The target is a cytosolic fatty-acid binding proteins domain-containing protein from Cyclophyllidea.

Target sequence: MDGFLGTWKMVSSEGFDQVMIRLGVDYLTRKTGNAIKPVIKIERHPDLPDTFTLQTINTFRSTLVQFKLGEPFLETTVDGRKVKTVITLEKSEHGGSWILRQCQVGDKVADIERRLVGSNEMHVVRSQ

Starting nanobody, numbered sequentially along the chain: EVQLVESGGGLVQAGGSLRLSCVASGITSSLNYMAWYRQPPGNERDWVATIILEWTFYADSVKGRFTVSRDNAKNTLYLQMNSLEPEDTATYYCWDFRRDIWGQGTLVTVSS

A model of the two together, with the target as the first chain:
């Protein structure tokens, strides 16, 4: 987790189109990506052991989740879905870089992979 | 088409041990993203342990007593339960959380 702590600019993202449609983001804004490239803050909880926070902040909304790696928790997603979520850290199969994975289990399973790019940037891929 | 089947539950005296198995059928994928839950009588399911690739995570109530492991050649997830206490009495379930597939459960009863 130490490598993921900090404030990250989401420089690329994939697979969020349906989420943005449910939030009312228009087609041109979705295709330019300006509304979907938030700042991501990942921090260690100051008081609770082995506990982290993941905050996603954009112009219209912010979300915050508190988690321990591998321990499932209930989450309400930014688009209002109630899901059971597991956040984990794993090594990439393609070259040994680390992936922060968020698996959201609701009516369907959504999988969010977060990879660090450079010193303060993050690539985010959502699949469902 | 994927099914998970738990087994190995039963009646055991306090201080005893049991090993639960969770066998995946109808699938060739490895069991890389798995968890154990338990449901005590009259209560909701509680998380017990998670195994992700080579990493394991445990609820505080079972740390040091329970060990999760996996044998991918047999498509089987294990939960070794030692130093069992009456509070461990529950139906135990395995969960493939990336596929959202649950087993049917196996009952463990720990008597004093």
């Amino acid at each position: 987790m130490d490598g993921f702590l900090g404030t990250w600019k989401m420089v690329s993202s994939e697979g969020f189109d349906q989420v943005m449609i449910r939030l009312g983001v228009d087609y041109l804004t979705r295709k330019t990506g300006n509304a979907i490239k938030p700042v991501i803050k990942i921090e260690r909880h100051p008081d609770l052991p082995d506990t982290f926070t993941l905050q996603t902040i954009n112009t219209f909304r912010s979300t915050l989740v508190q988690f321990k790696l591998g321990e499932p928790f209930l989450e309400t997603t930014v688009d209002g879905r109630k899901v059971k979520t597991v956040i984990t850290l794993e090594k990439s199969e393609h070259g040994g870089s680390w992936i922060l994975r968020q698996c959201q289990v609701g009516d369907k399973v959504a999988d969010i992979e977060r990879r660090l790019v450079g010193s303060n940037e993050m690539h985010v891929v959502r699949s469902q | 088409e994927v099914q998970l089947v738990e087994s190995g539950g039963g009646l055991v005296q306090a201080g005893g041990s049991l090993r639960l198995s969770c066998v995946a059928s109808g699938i060739t994928s490895s069991l890389n993203y798995m968890a154990w839950y338990r449901q005590p009588p009259g209560n909701e399911r509680d998380w017990v342990a998670t195994i992700i690739l080579e990493w394991t995570f445990y609820a505080d109530s079972v740390k040091g007593r329970f060990t999760v492991s996996r044998d991918n050649a047999k498509n089987t997830l294990y939960l070794q339960m030692n130093s069992l206490e009456p509070e461990d009495t529950a139906t135990y379930y395995c969960w493939d959380f990336r596929r959202d597939i649950w087993g049917q459960g196996t009952l463990v009863t720990v008597s004093s």

However plausible they look, all structures and binding effects here are computed predictions, not measurements.

## Round 1: F57Y

The binder's F57, in CDR2, rests against target loop residues L69 and G70. Once F57Y is made, the interaction is predicted to strengthen, and this design becomes the current lead. Tyrosine keeps those contacts, while the binder's Y33, W47 and W55 pick up target R101, G70 and E90, respectively. The hydroxyl makes no evident hydrogen bond, so the benefit may come from a snugger overall fit.

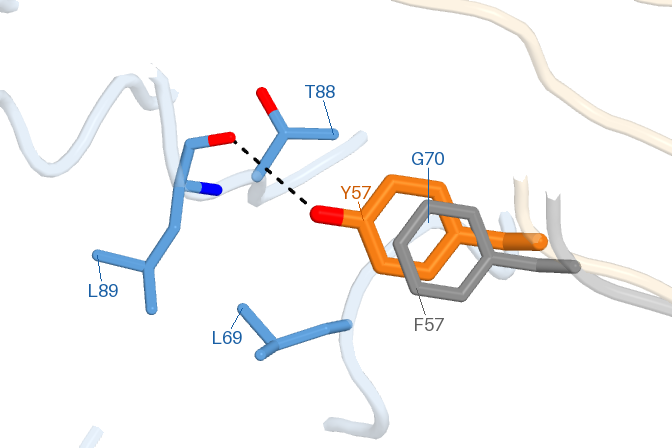
F57Y beside target L69, G70 and T88, with the old side chain gray, the new one orange and target residues blue. These views use one predicted model apiece and draw its polar contacts as dashes; the discussion ignores those that don't recur across predictions.

## Round 2: T50S and W55F

In CDR2, T50 sits against target G70 and hydrogen-bonds to its backbone, while W55 touches target E90 and W98. Carrying T50S and W55F, the nanobody is predicted to bind more strongly, and both replacements go forward. Serine preserves the hydrogen bond, but F55 only grazes target L89. The binder's I52 gains target G70, while its Y33 and W47 lose their recently added contacts. These changes do not readily explain the improvement.

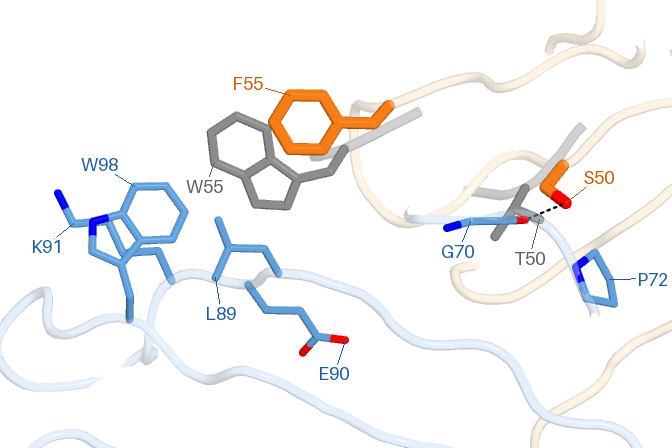
T50S and W55F with target G70, L89, E90 and W98.

## Round 3: S50T, I52V and L53K

All three sit in CDR2: S50 bonds to the target's G70 backbone, I52 touches G70 and T88, and L53 lies against E90. Per the model, binding after these replacements moves upward, making this the current lead. T50 again nestles against target G70, and V52 keeps T88. K53 forms a salt bridge with target E90 and a hydrogen bond to the K91 backbone. Lysine plausibly suits this acidic spot better than leucine, though its share of the gain is not isolated.

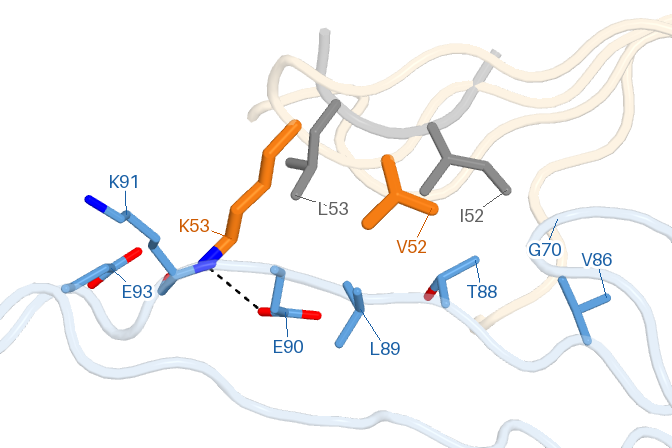
I52V and L53K near target T88, E90 and K91.

## Round 4: T50D, K53N and R98Q

T50 holds target G70, and K53 engages E90 and K91. In CDR3, R98 touches target C103 and forms a salt bridge with D111, despite the nearby positive R101. Once all three are replaced, the modelled interaction is undermined, and the current lead stays. The binder shifts: D50 only skims the target, N53 has no stable partner, and Q98 meets target V105. Losing the salt bridges and the backbone bond to G70 probably loosens the original placement.

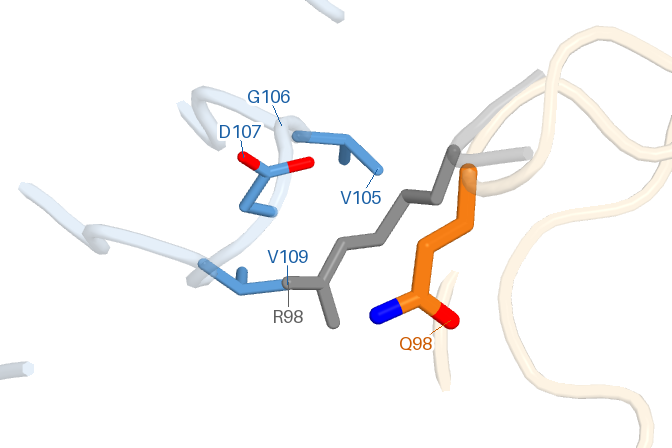
R98Q near target V105 and V109, with the old binder laid onto the new pose.

## Round 5: Y33V, K53R and F97E

CDR1's Y33 hydrogen-bonds to target E90 and touches R101, K53 pairs with E90, and CDR3's F97 covers target V86 and C103. Carrying these replacements, the binder is predicted to be far weaker, so none is kept. V33 loses the hydrogen bond, and R53 keeps the bond to target K91 but not the salt bridge. E97 bonds to the target's V86 backbone but puts a charge among V86, C103 and V105. Both that mismatch and the looser hold on E90 may contribute.

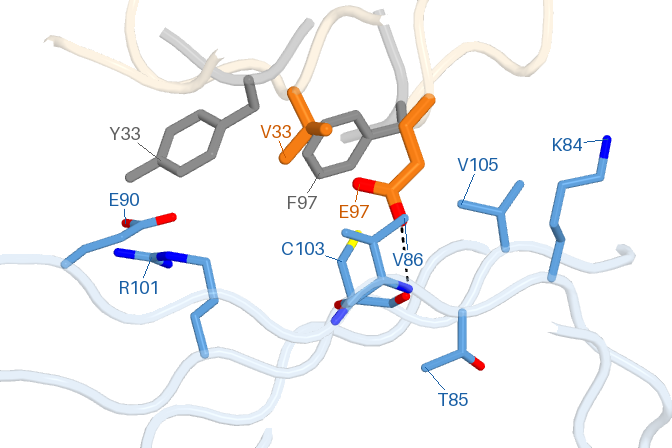
Y33V and F97E with target V86, E90, R101 and C103.

## Round 6: F55N, R98W and D100Y

F55 touches target E90 and W98, while in CDR3, R98 pairs with target D111 and D100 rests against V105. Per the model, binding drops sharply after these replacements, which are discarded. N55 trades its aromatic contacts for a hydrogen bond to the target's L89 backbone, and Y100 stays on V105. The new tryptophan touches target C103 and D111 but cannot form a salt bridge. The added bulk apparently fails to make up for the lost charge pair and ring.

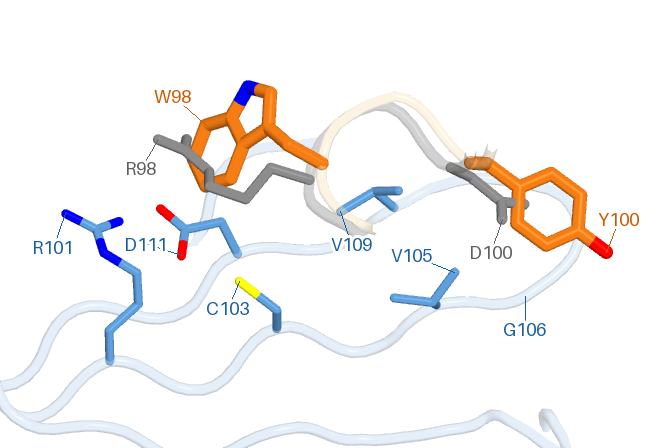
R98W and D100Y beside target C103, V105 and D111.

## Round 7: R98E

The binder's R98 lies between an attractive target charge, D111, and a repulsive one, R101. Once R98E is made, the interaction is predicted to weaken, and arginine is retained. E98 ends up at target V105 as the binder slides, and its Y33 leaves target E90 and R101 for C103, V105 and V109. Pairing with D111 seems to matter more than avoiding R101, and may help hold the whole binder in register.

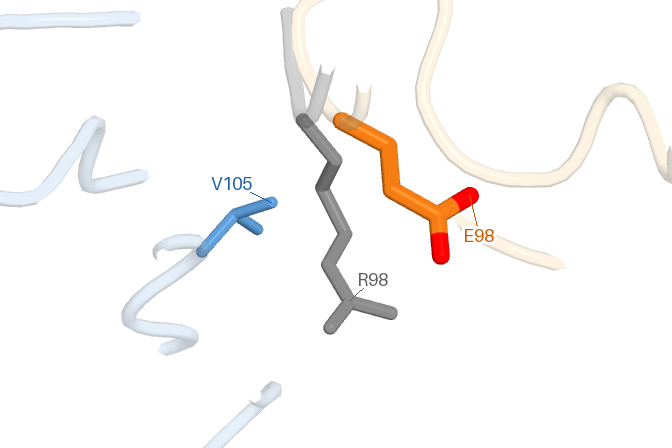
R98E with target V105, the old binder laid onto the new pose.

## Round 8: D100A

CDR3's D100 leans on target V105 with no charged partner. Carrying D100A, the nanobody is expected to bind much like the current lead, which remains in place. Alanine only brushes target V105 and V109, while the binder's W95 gains P72 and V86. The aspartate therefore seems to contribute little.

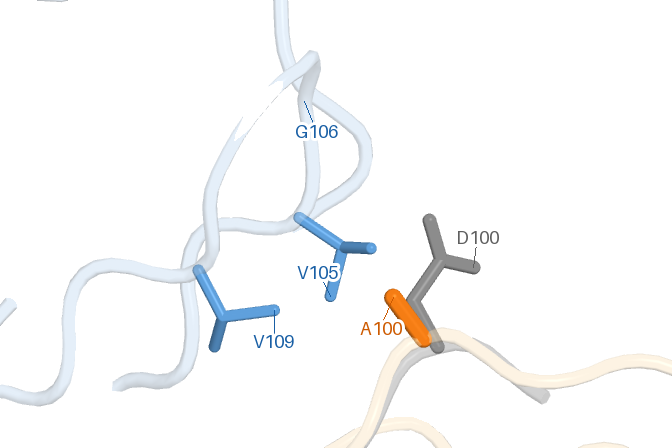
D100A near target V105, G106 and V109.

## Round 9: V52K and K53N

V52 touches target T88, and K53 engages E90 and the K91 backbone. Per the model, moving the lysine one position earlier sends binding downward, so the pair is dropped. K52 takes over the salt bridge with target E90 but comes close to R101, and N53 finds no lasting contact. The binder shifts, pulling its Y33 off E90. The positive charge appears to need the right placement as well as a partner.

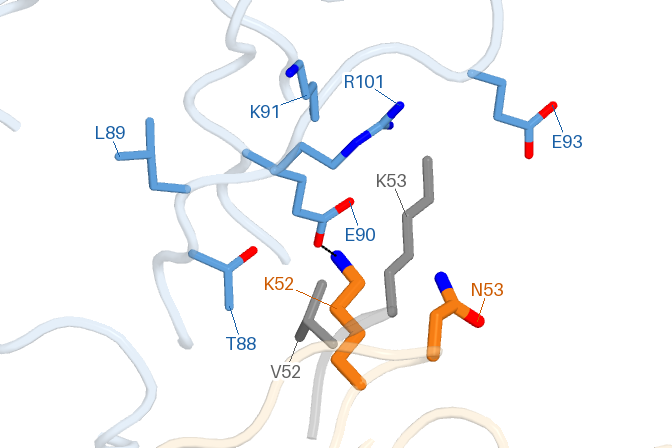
V52K and K53N with target T88, E90, K91 and R101.

## Round 10: T50L and Y57M

T50 bonds to the target's G70 backbone, and Y57 covers L69, G70 and T88. Once both are replaced, the predicted interaction is severely undermined, and the current lead is unchanged. The nanobody docks differently, with L50 on target V105 and V109, and M57 on P72, K84 and V105. Without the hydroxyl and ring that fit around G70, these hydrophobic side chains may simply settle on other nonpolar surface.

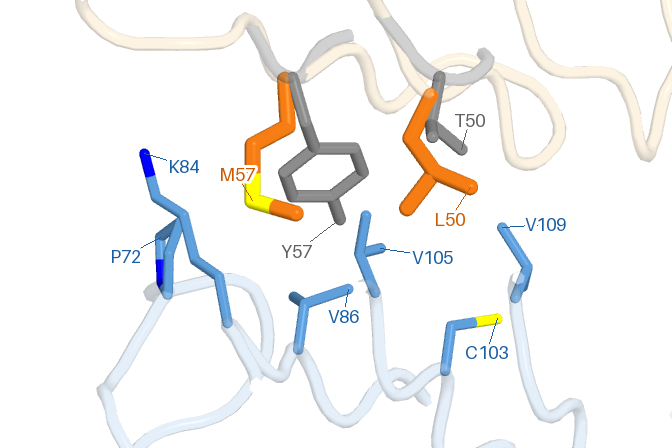
T50L and Y57M near target P72, K84, V105 and V109, with the old binder laid onto the new pose.

## Round 11: K53Q and F97K

K53 supplies the salt bridge to target E90, and F97 covers V86 and C103. Carrying K53Q and F97K, the binder is predicted to be much weaker, and neither is adopted. No reliable placement emerges, so new contacts cannot be read. Plausibly, glutamine gives up the charge pair while lysine brings a positive charge to a nonpolar patch near target R101.

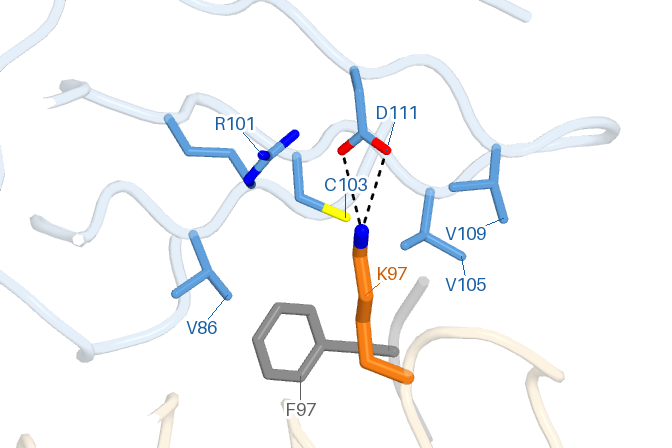
F97K with target V86, R101 and C103.

## Round 12: K53R, Y57G and F97T

K53 pairs with target E90, Y57 lies over L69, G70 and T88, and F97 sits on V86 and C103. Per the model, binding falls steeply after these replacements, leaving the current lead in place. The docking is too uncertain to interpret. Stripping aromatic rings from both CDR2 and CDR3 is a likely cause, though the arginine may also contribute.

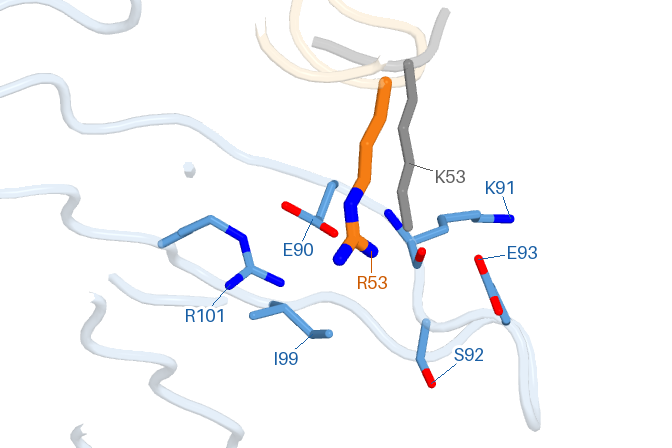
K53R near target E90, K91 and E93, with the variant laid onto the earlier design's pose.

## Round 13: R99Y

CDR3's R99 makes only glancing contact with target V109. Once R99Y is made, the modelled interaction is essentially preserved, and the replacement is not taken forward. Tyrosine is just as marginal at V109, although the binder's W95 gains target V86. This position probably lies too far out for its chemistry to matter much.

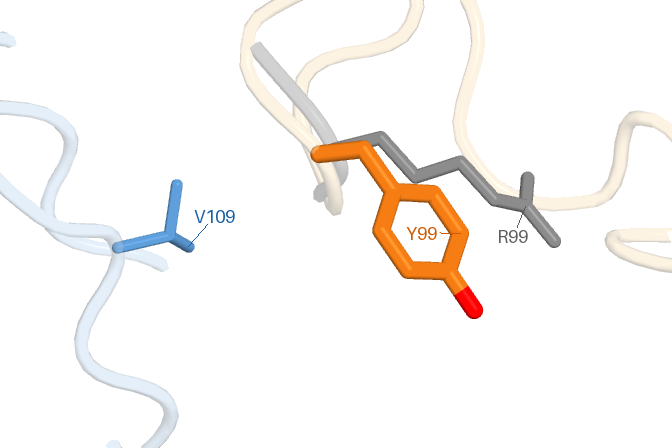
R99Y beside target V109.

## Round 14: Y57F and R98Q

Y57 touches target L69, G70 and T88, and R98 pairs with D111. Carrying Y57F and R98Q, the nanobody is expected to bind more weakly than the current lead, which stands. F57 keeps target G70 and T88 but loses L69, Q98 moves to V105, and the binder's Y33 leaves E90. The slide resembles the one after R98E, which suggests the missing salt bridge is involved, but the lost hydroxyl cannot be ruled out.

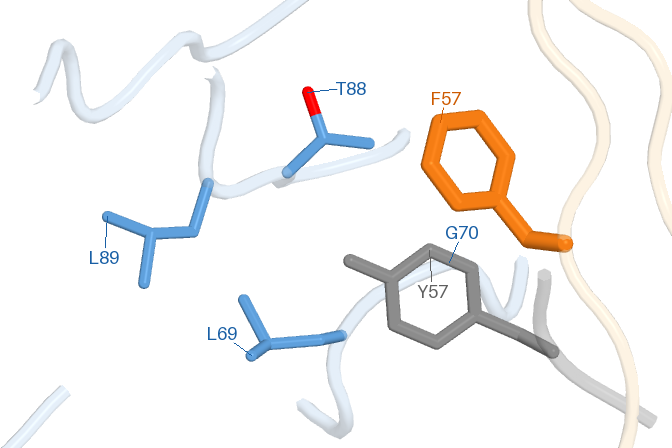
Y57F with target L69, G70 and T88.

## Round 15: Y57Q

The ring of the binder's Y57 spans the target's L69–G70 loop and strand residue T88. Per the model, binding after Y57Q moves downward, so tyrosine stays. Glutamine holds only G70, and the binder shifts, carrying its Y33 from target E90 toward V105 and V109. A broad, flat ring seems to steady the interface in a way that a flexible polar chain cannot.

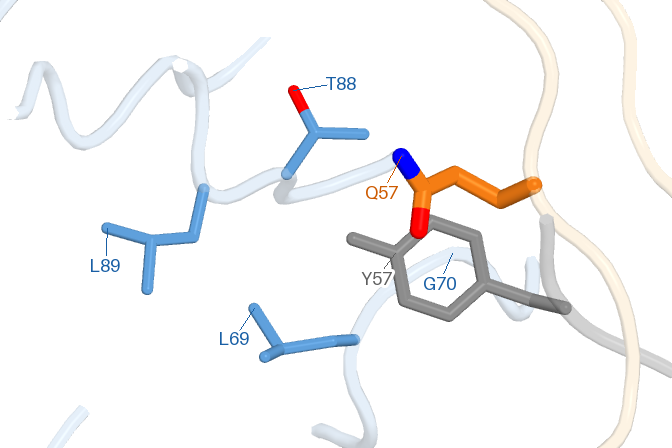
Y57Q near target L69, G70 and T88.

## Round 16: F55W

CDR2's F55 rests against target E90 and W98. Once F55W restores the starting residue, the predicted interaction is about as strong as before, and the current lead keeps phenylalanine. Tryptophan maintains those contacts and adds target K91, while the binder's V52 reaches E90. Either aromatic ring appears adequate here.

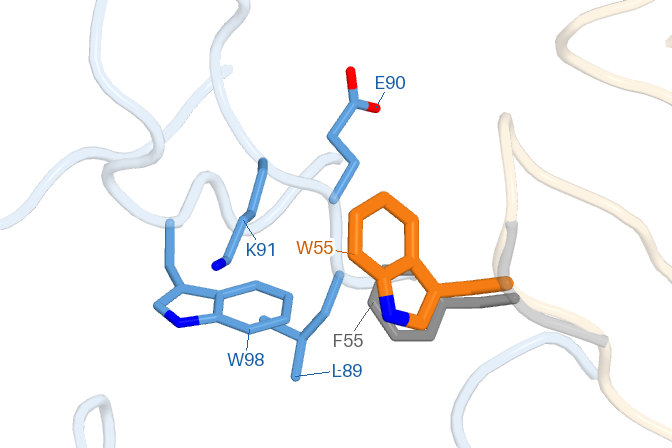
F55W beside target E90, K91 and W98.

## Round 17: Y57K and R99Y

Y57 covers target L69, G70 and T88, while R99 just brushes V109. Carrying Y57K and R99Y, the binder is predicted to be weaker, and both are set aside. K57 retains only target G70, Y99 has no steady partner, and the binder's Y33 again slides off E90. Since R99Y alone changes little and Y57Q produces a similar slide, losing the ring at 57 is the likelier cause.

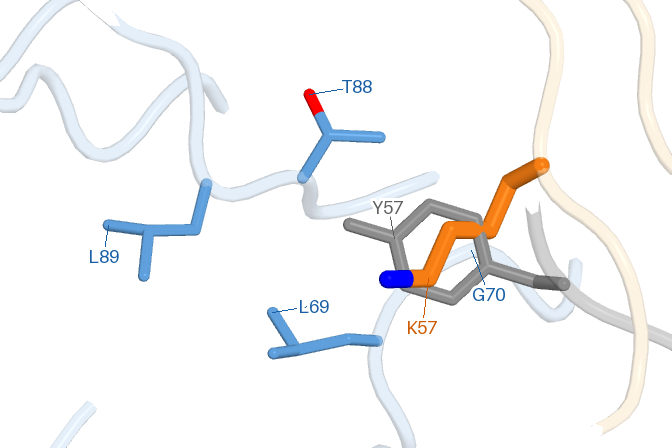
Y57K with target L69, G70 and T88.

## Round 18: T50I and Y57L

T50 hydrogen-bonds to the target's G70 backbone, and Y57 lies across the same loop. Per the model, binding after T50I and Y57L drops a long way, and neither is kept. No trustworthy docking results. As with T50L and Y57M, aliphatic side chains seem unable to stand in for the hydroxyl and ring together.

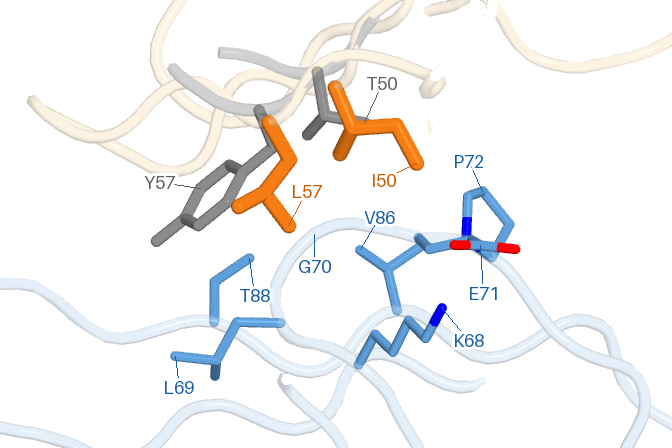
T50I and Y57L near target L69, G70 and T88, with the variant laid onto the earlier design's pose.

## What the predictions favor

The best design is the one from round 3, which differs from the start by I52V, L53K, W55F and F57Y. It is predicted to bind far better than the start, with a confidently modelled interface.

Final sequence: EVQLVESGGGLVQAGGSLRLSCVASGITSSLNYMAWYRQPPGNERDWVATIVKEFTYYADSVKGRFTVSRDNAKNTLYLQMNSLEPEDTATYYCWDFRRDIWGQGTLVTVSS

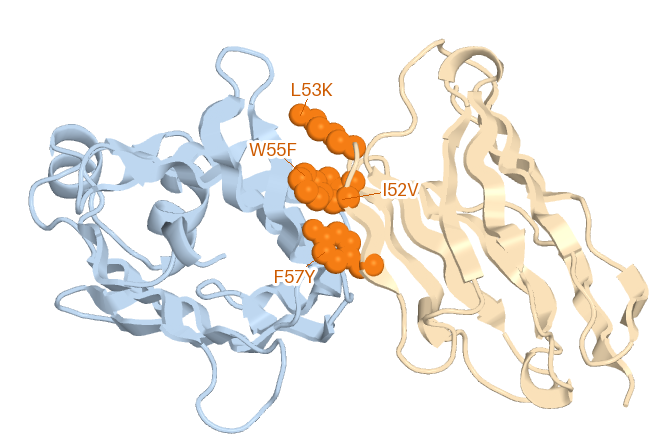
The final complex, with the target pale blue, the binder pale orange and side chains that differ from the start as orange spheres.

Around the target's L69–P72 loop, the predictions favor a small hydroxyl side chain, threonine or serine, at binder position 50 to bond with the G70 backbone, and an aromatic ring at 57, preferably tyrosine. Framework residues Y37 and W47 also lie against this loop, though neither is varied.

On the target's strands, they favor Y33 and K53 engaging E90, and R98 pairing with D111. A compact valine at 52 meets target T88, and phenylalanine or tryptophan at 55 meets the target's W98. The binder's W95 and F97 cover target K84, V86, C103 and V105. The cases for Y33, K53 and F97 rest on combined replacements, and W95 is untested. Binder positions 99 and 100 tolerate the single replacements tried, without gain.

The predictions argue against giving up the arginine at 98, removing the ring at 57, or putting bulky aliphatic residues or aspartate at 50. Designs that move the lysine from 53 to 52 or place a charge at 97 also fare worse. Fresh contacts with target V105 and V109 are no sign of progress when they come with Y33 sliding away from E90.